The target was a toxin from Gammaproteobacteria, with this sequence: MARYKLSELAEEDLRLISAKTIEKWGLSQAKKYVSLLHETMIQIATTPTLGRNRPELFETARSFPAQKHIVYYWQTEAGIEVARILHQRMDVLIAFE

The starting binder was an antibody Fv: VH: DVQLQESGPSLVKPSQTLSLTCSVTGDSVTSGAWSWIRKFPGNRLEYMGYVTRKGRLWYNPSLKSRISITRDTSKNQYYLDLNSVTTEDTATYYCANYNLDYWGQGTLVTVSA VL: DIVLTQSPATLSVTPGNSVSLSCRASQSVNERLHWYQQKSHESPRLLIKYADELESGIPSRFSGSGSGTDFTLSINSVETEDFGMYFCQQSDLPPFTFGGGTKLEIK

The two are predicted to dock like this:
């Protein structure tokens, strides 16, 4: 069964997304938003080639949009591992240093 | 404030190497990510490549066998080398930061026999 | 490569009138689309970043909109200093690419 695994940095990214969304919009909205991110990551894990190749970040990198964020990941035997979940307006180069 | 200034020859013969220098002031060359852009006659712009703060390189695939970007931290400069030039490499060359919010003044390089 | 198509190629306008410039991407660039002005013998100047964020020091008569593949730069009440070239640029997928430009000229 295809599945996704969050790296330590991606777990922190998701925690910060949740915290900011709770602060601005409340717990109910944060749960909805995180659920949408989860659904997208499951979609990617099922079909890892959906994302664009991003070899400039690292050799096996791919990216796929999820709501106002972009999921950065690579393919594994079981599905994918998520490297980062970054807002669309964040500097990607700094995030991958 | 960051300031960038290109320097180098204005005329290069075909098959030679085009070499340009970007002098960086107001920031350390190792504290930013830096790029080279060129503008061809006819207003076509091309993002040629960049070097990151940690020294990691990216080159546009259209150029990757011919392009080299390096840095000299002691002079606070970074460089463009473009090998085996042709007349189609005639352009105004700009140094800029990675995000293109700081640009040098540009230097016209003509490739002519 | 993501192709950015700008239209019109040339736009003639009387100062005081408003204009809109179009940039269309061959595939989605999300919000990572930026607008530059370049006057004769000058370097490009960043006007708008991330589709709609006005760069510091840029007059408020400039504004941007759009997402995905269709983007617009608007200039409300064009001033004589605004004539020149305008380029869009995407930073979503390398190689980062530019549009072919729109020349804004006096009518």
């Amino acid at each position: 069964m295809a599945r996704y695994k969050l790296s330590e940095l991606a777990e922190e990214d998701l925690r910060l997304i949740s915290a900011k969304t709770i602060e601005k919009w409340g717990l109910s909205q944060a749960k909805k938003y995180v659920s949408l991110l989860h659904e997208t990551m499951i979609q990617i894990a099922t079909t890892p080639t959906l994302g664009r190749n991003r070899p400039e970040l690292f050799e096996t990198a791919r990216s796929f949009p999820a709501q106002k964020h972009i999921v950065y990941y690579w393919q594994t035997e079981a599905g994918i591992e998520v490297a980062r979940i970054l807002h669309q307006r964040m500097d990607v180069l700094i995030a991958f240093e | 404030d960051v300031q960038l200034q290109e320097s180098g020859p204005s005329l290069v013969k075909p098959s030679q190497t085009l070499s340009l220098t970007c002098s960086v002031t107001g920031d350390s060359v190792t504290s930013g990510a830096w790029s080279w852009i060129r503008k061809f006659p006819g207003n076509r712009l091309e993002y040629m490549g960049y070097v990151t703060r940690k020294g990691r390189l990216w080159y546009n695939p259209s150029l990757k066998s011919r392009i080299s970007i390096t840095r000299d931290t002691s002079k606070n400069q970074y460089y463009l080398d473009l090998n085996s030039v042709t007349t189609e490499d005639t352009a105004t060359y700009y140094c800029a930061n990675y995000n293109l919010d700081y640009w040098g003044q540009g230097t016209l390089v003509t490739v002519s026999a | 490569d993501i192709v950015l198509t700008q239209s019109p190629a040339t736009l003639s306008v009387t100062p005081g009138n408003s204009v809109s410039l179009s940039c269309r991407a061959s595939q989605s660039v999300n919000e990572r689309l930026h607008w530059y002005q370049q006057k004769s013998h000058e370097s490009p100047r960043l006007l708008i970043k991330y589709a709609d964020e006005l760069e510091s020091g840029i007059p408020s008569r400039f504004s941007g909109s759009g997402s995905g593949t269709d983007f617009t730069l608007s200039i409300n009440s064009v001033e004589t200093e605004d004539f020149g070239m305008y380029f869009c640029q995407q930073s979503d997928l390398p190689p980062f690419t530019f549009g072919g430009g729109t020349k804004l000229e006096i009518k």

The site lay mostly on target loops, around Arg52 to Leu57, at Lys68, and from Gln88 through a helical stretch to Glu97. Binder residues are marked VH or VL and numbered sequentially along each chain, and unmarked residues belong to the target. All structures and outcomes were computed, with no experiment behind them. Each mutant was made from the best design so far, called the reference, and compared with it.

## Mutant 1: VL 94

In this binder, VL Pro94→Arg sharply reduced predicted binding. The proline had rested against Glu56. An arginine might have paired with that acid, but the mutant could not be placed on the target with confidence. Perhaps the loop needed proline's rigidity or lacked room for a long side chain.

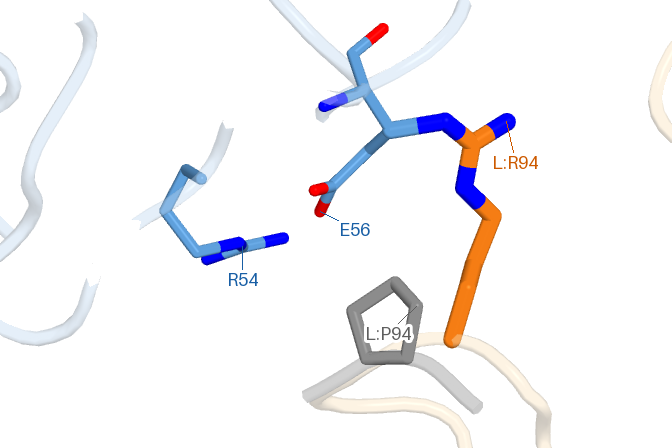
VL Pro94→Arg near Arg54 and Glu56, with the old side chain gray, the new one orange and target residues blue. These views use one predicted model apiece and draw its polar contacts as dashes; the text counts only contacts that most of the models share.

## Mutant 2: VH 56 and 58

Engineered into the reference, VH Arg56→Lys and VH Trp58→Phe preserved predicted binding. The arginine had only grazed Glu56 and Leu57, whereas the lysine hydrogen-bonded to their backbone. The smaller phenylalanine gave up most of tryptophan's contact with Glu56, and VL Leu93 gained packing against Arg54.

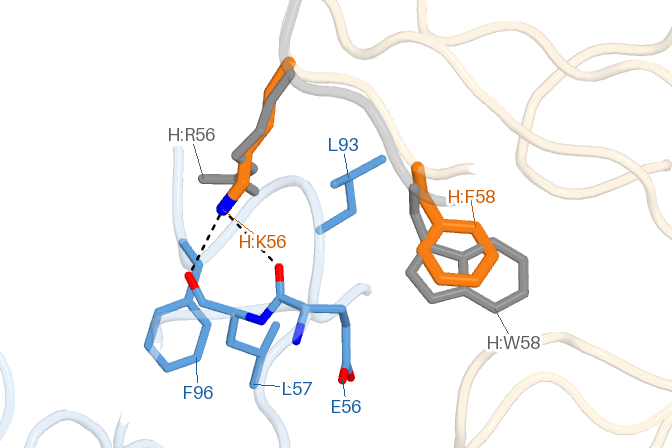
VH Arg56→Lys and VH Trp58→Phe beside Glu56, Leu57, Leu93 and Phe96.

## Mutant 3: VH 56

The VH Arg56→Lys mutant's modelled grip was no tighter or looser than before. The lysine again bonded to the backbone of Glu56 and Leu57, without evident benefit. Comparison with the previous mutant suggested that shrinking VH Trp58 had also cost little.

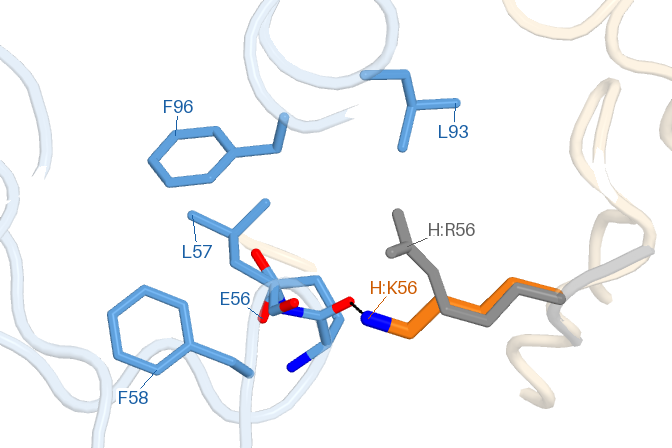
VH Arg56→Lys with Glu56, Leu57, Phe58, Leu93 and Phe96.

## Mutant 4: VL 27 and 31

For VL Gln27→Tyr with VL Glu31→His, predicted affinity declined steeply from the reference. The glutamine had hydrogen-bonded to Arg52, and the glutamate had formed salt bridges with Lys68 and Arg89. No reliable arrangement of the complex emerged. Losing an acid between basic residues was a plausible cause, but the changes could not be separated.

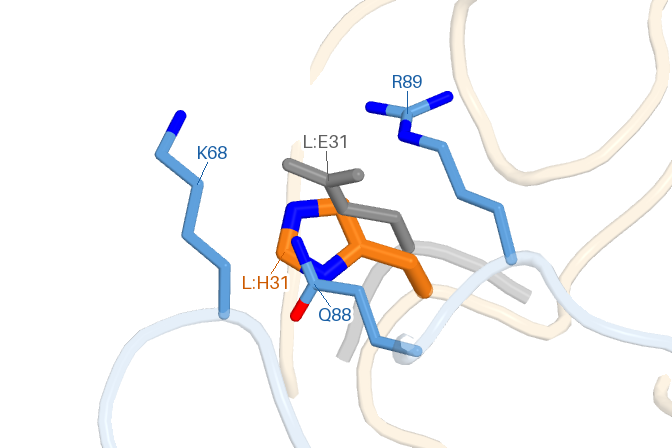
VL Glu31→His near Lys68, Gln88 and Arg89.

## Mutant 5: VL 31

VL Glu31→Gln tended to worsen binding in the model. Glutamine has nearly the shape of glutamate without its charge, which made this an informative comparison. It lay against Gln88, but the salt bridges to Lys68 and Arg89 vanished, as did the backbone hydrogen bond from VL Tyr50 to Arg89. The negative charge itself appeared to matter.

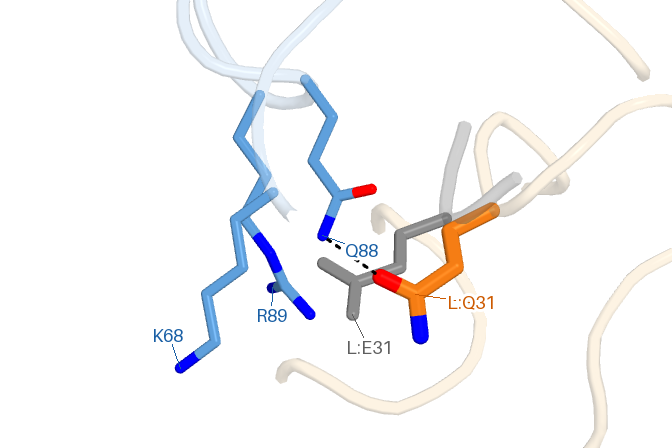
VL Glu31→Gln beside Lys68, Gln88 and Arg89.

## Mutant 6: VL 50 and 53

In this binder, VL Tyr50→Asn with VL Glu53→Asp reduced predicted binding. The asparagine still packed against Arg89 but lacked tyrosine's hydrogen bonds to it. The aspartate, one carbon shorter than glutamate, lost the salt bridge to Arg89, and VL Glu31 let go of Lys68. Near Glu97, VH Thr52 gained contact while VH Arg53 lost packing. Either change could have loosened the hold on Arg89.

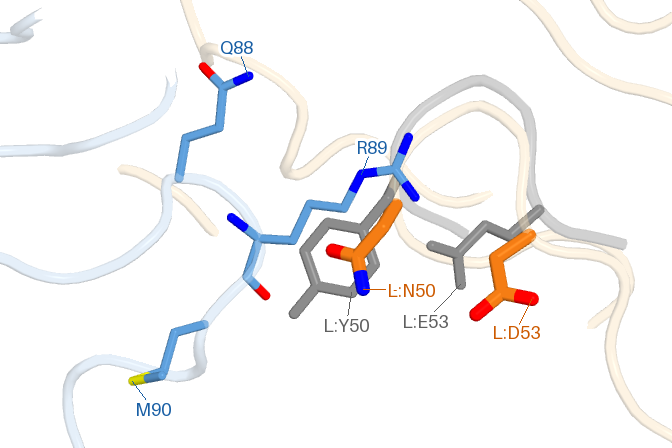
VL Tyr50→Asn and VL Glu53→Asp with Gln88, Arg89 and Met90.

## Mutant 7: VL 93

Introduced into the reference, VL Leu93→Lys loosened computed binding. Both side chains packed against Arg52, and the mutant even gained contacts from VH Thr52 to Glu97 and from VH Arg53 to Ile94. Those contacts did not explain the decline, though a positive charge beside an arginine may have been unfavorable.

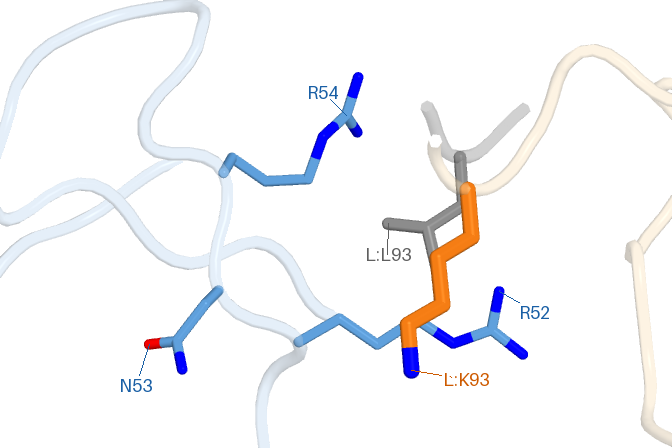
VL Leu93→Lys next to Arg52, Asn53 and Arg54.

## Mutant 8: VL 92

The VL Asp92→Gln mutant's predicted grip was looser than before. The backbone hydrogen bond to Arg54 survived, but the neutral amide could not keep the salt bridge to Arg52. A new hydrogen bond from VH Thr52 to Glu97 did not compensate. As at VL 31, a basic target residue seemed to need an acidic partner.

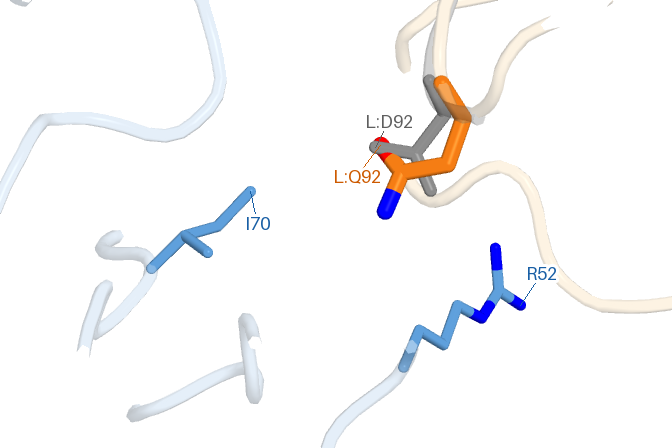
VL Asp92→Gln near Arg52 and Ile70.

## Mutant 9: VL 50

With VL Tyr50→Phe, predicted affinity improved over the reference. Removing the hydroxyl cost a hydrogen bond to the backbone of Arg89, while the ring's packing and the residue's own backbone bond to Arg89 remained. The contacts gave no clear reason for the gain. Possibly the hydroxyl's bond had not repaid the cost of stripping water from it. This mutant became the reference.

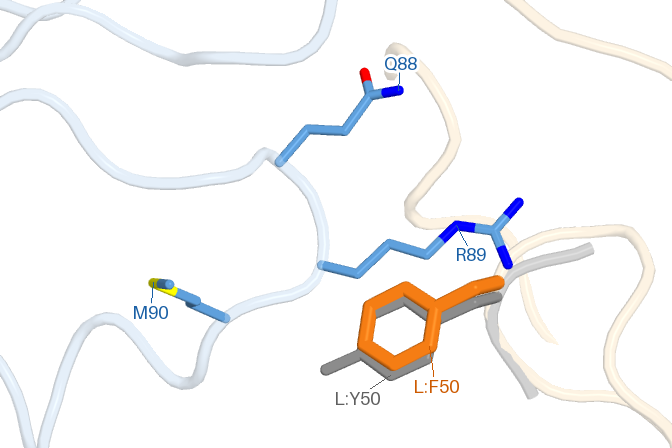
VL Tyr50→Phe beside Gln88, Arg89 and Met90.

## Mutant 10: VL 30

VL Asn30→Ile tended to leave modelled binding alone. The asparagine had brushed Pro65, Ile70 and Gln88, and the isoleucine settled against Ile70. Such a hydrophobic pairing often helps, but here it brought no clear advantage and was not kept.

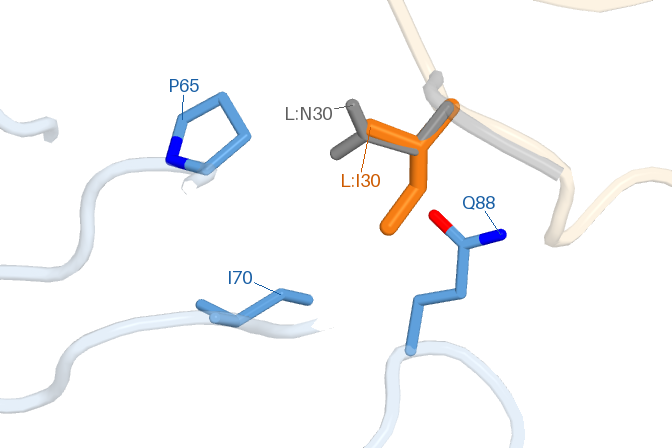
VL Asn30→Ile with Pro65, Ile70 and Gln88.

## Mutant 11: VL 50 and 94

In this binder, VL Phe50→Tyr with VL Pro94→Val reduced predicted binding. Tyrosine restored its hydrogen bond to the Arg89 backbone, and valine packed against Glu56 as proline had. Undoing the earlier gain at VL 50 could have accounted for the decline, so the valine's effect remained unknown.

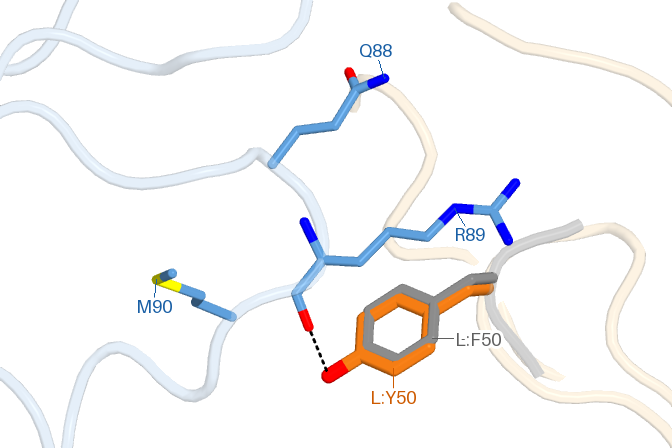
VL Phe50→Tyr near Gln88, Arg89 and Met90.

## Mutant 12: VH 53

Built into the reference, VH Arg53→Lys preserved computed binding. The arginine had packed against Glu97 and formed a salt bridge with it, while the lysine hardly reached it. Neighboring VH Thr52 took up packing and hydrogen bonding with Glu97, which may have offset the loss. The arginine stayed.

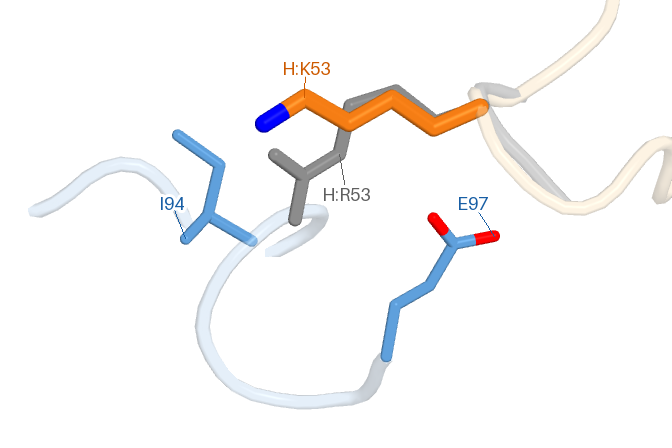
VH Arg53→Lys beside Ile94 and Glu97.

## Mutant 13: VL 27 and 31

With VL Gln27→Tyr and VL Glu31→Thr, the predicted grip was far looser than before. Tyrosine lay against Arg52 without glutamine's hydrogen bond. The short, neutral threonine lost the salt bridges to Lys68 and Arg89 and kept only a trace of glutamate's contact with Gln88. Hydrogen bonds from VL Phe50 to Arg89 and from VH Arg56 to Glu56 also disappeared. This again fitted a need for the acid, although the tyrosine may have contributed.

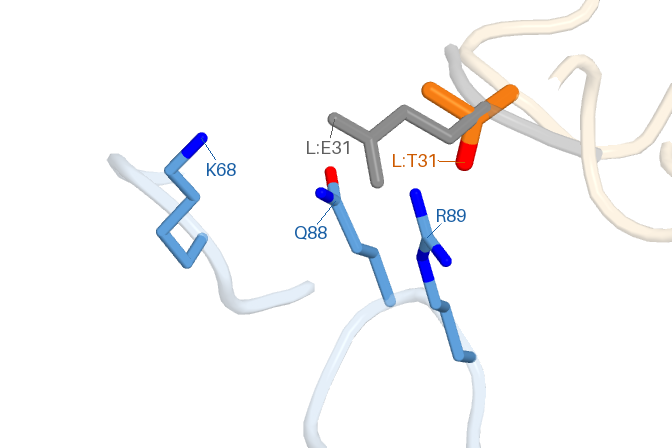
VL Glu31→Thr with Lys68, Gln88 and Arg89.

## Mutant 14: VH 32 and 34

For VH Gly32→Val with VH Trp34→Arg, computed affinity rose above that of the reference. Neither position held a steady contact with the target before or after, and VH Asn99 lost its hydrogen bond to Asp91. The contacts therefore left the gain unexplained, though an indirect effect on loop shape was possible. Both changes were carried into the new reference.

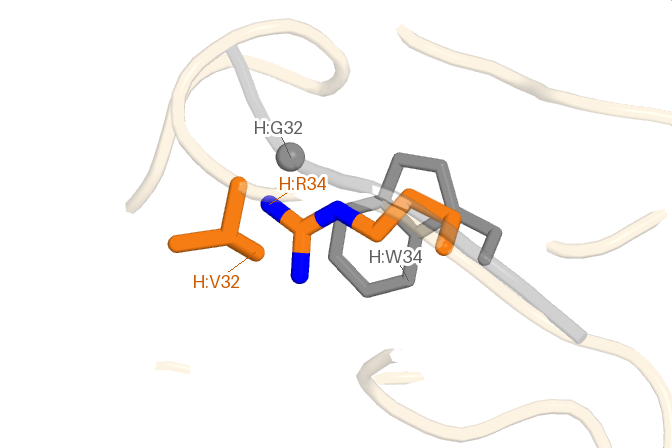
VH Gly32→Val and VH Trp34→Arg, with no target residue close enough to be drawn.

## Mutant 15: VH 50 and VL 31

VH Tyr50→Ile together with VL Glu31→Asp greatly worsened modelled binding. Isoleucine scarcely touched Leu93, which the tyrosine ring had packed against. Aspartate kept the salt bridge to Arg89 but lost the hydrogen bond and packing with Gln88. Amid other shifts, VH Thr52 left Leu93 and VL Gln27 lost its bond to Arg52. The charge survived, so the missing ring, the shorter acid or both probably lay behind the drop.

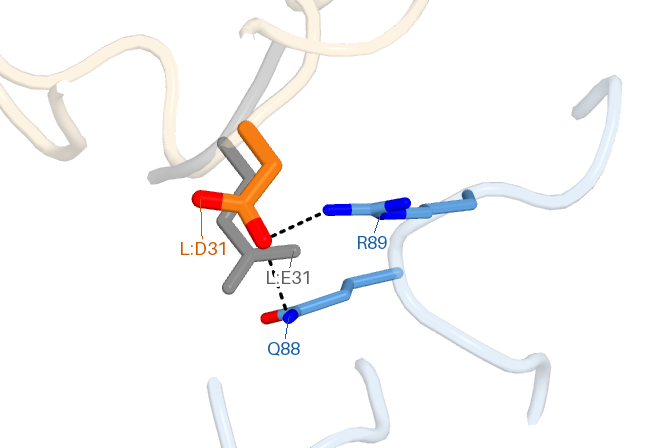
VL Glu31→Asp beside Gln88 and Arg89.

## Mutant 16: VH 53 and VL 50

In this binder, VH Arg53→Ser with VL Phe50→Tyr reduced predicted binding. Serine gave up the salt bridge to Glu97, and VH Thr52 again engaged that residue. Tyrosine regained its bond to the Arg89 backbone, and VL Asp92 bonded to Arg54. Since tyrosine had already fared worse than phenylalanine, the serine could not be singled out.

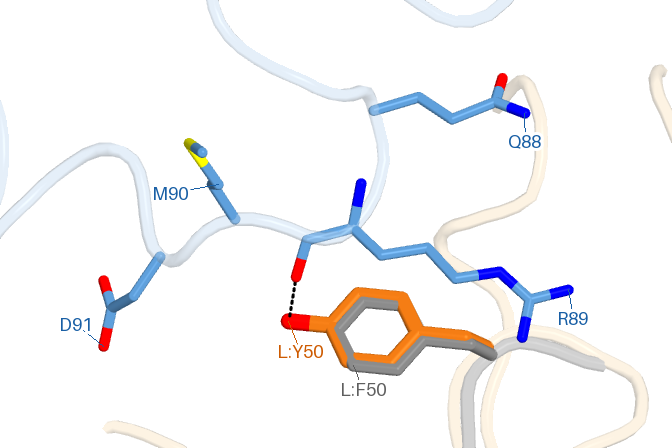
VL Phe50→Tyr with Gln88, Arg89, Met90 and Asp91.

## Mutant 17: VH 56 and VL 91

Engineered into the reference, VH Arg56→Lys and VL Ser91→Asp tightened predicted binding. Lysine once more replaced glancing contacts with hydrogen bonds to the backbone of Glu56 and Leu57. Neither residue at VL 91 touched the target steadily, but VL Glu31 recovered its salt bridge to Lys68, absent in the reference. The lysine alone had been neutral in an earlier background, hinting at a role for the aspartate without establishing one. This mutant became the reference.

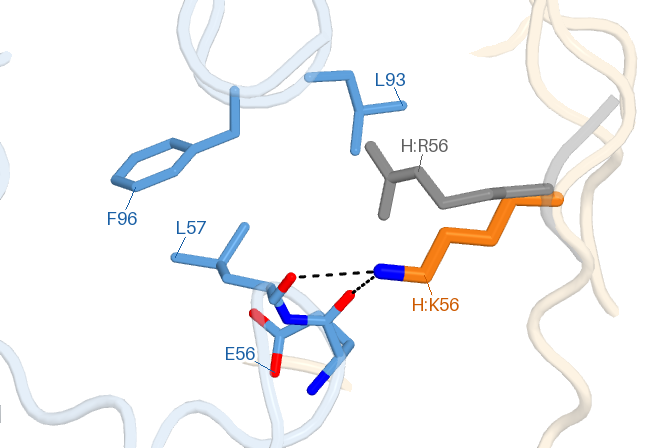
VH Arg56→Lys near Glu56, Leu57, Leu93 and Phe96.

## Mutant 18: VH 50 and VL 28

With VH Tyr50→Val and VL Ser28→Arg, the modelled grip was much looser than before. Valine lost contact with Leu93. The arginine kept serine's backbone hydrogen bond to Arg52 and packed against Arg52 and Pro65, but it brought like charges close together. VL Asp92 gained a backbone bond to Arg54. Both lost packing and repulsion were plausible causes.

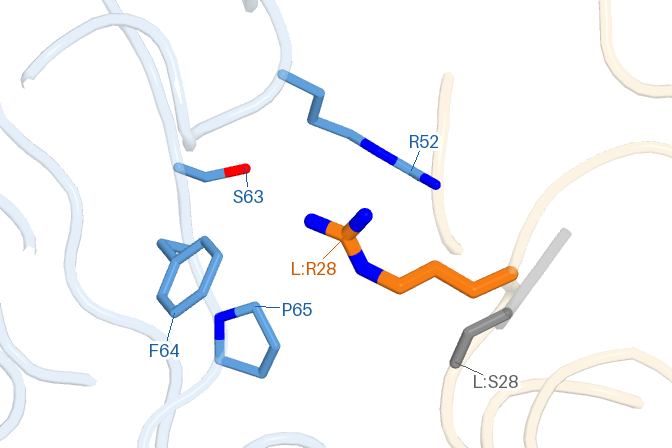
VL Ser28→Arg beside Arg52, Ser63, Phe64 and Pro65.

## What the predictions favored

The best design was mutant 17, with far better predicted binding than the start and a confidently modelled interface. It carried VH Gly32→Val, VH Trp34→Arg, VH Arg56→Lys, VL Tyr50→Phe and VL Ser91→Asp.

Its sequences were: VH: DVQLQESGPSLVKPSQTLSLTCSVTGDSVTSVARSWIRKFPGNRLEYMGYVTRKGKLWYNPSLKSRISITRDTSKNQYYLDLNSVTTEDTATYYCANYNLDYWGQGTLVTVSA VL: DIVLTQSPATLSVTPGNSVSLSCRASQSVNERLHWYQQKSHESPRLLIKFADELESGIPSRFSGSGSGTDFTLSINSVETEDFGMYFCQQDDLPPFTFGGGTKLEIK

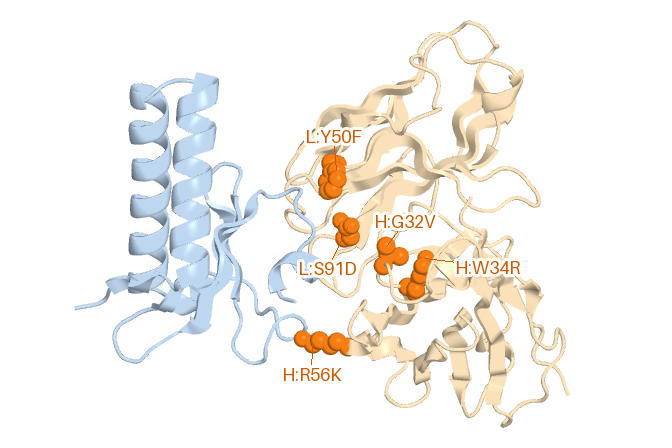
The whole final complex, with the target pale blue, the binder pale orange and side chains that differ from the start as orange spheres.

The predictions favored acids facing the target's basic residues. VL Glu31 paired with Lys68 and Arg89, and VL Asp92 with Arg52, and neutralizing either was costly. VL Asp52 and VL Glu53 also engaged Arg89, while VL Arg32 bonded to the backbone from Gln88 to Met90. Against Arg89, phenylalanine at VL 50 was preferred to tyrosine.

On the VH side, Tyr50 and Tyr98 packed against Leu93. Both mutants with a smaller side chain at VH 50 fell sharply, which suggested keeping the ring, although each carried a second change. VH 53 and VH 56 accepted either arginine or lysine. The gains involving VH 32, VH 34 and VL 91 came in pairs of changes and had no direct contact at those positions to explain them.

The predictions argued against positive charge near Arg52, as at VL 93 and possibly VL 28, and against arginine in place of VL Pro94. Shortening the glutamates at VL 31 and VL 53 also looked risky, though neither shortening was tried alone. Overall they favored a binder with acids that reached the basic patch, an uncharged side chain against Arg52, and aromatic rings against Arg89 and Leu93.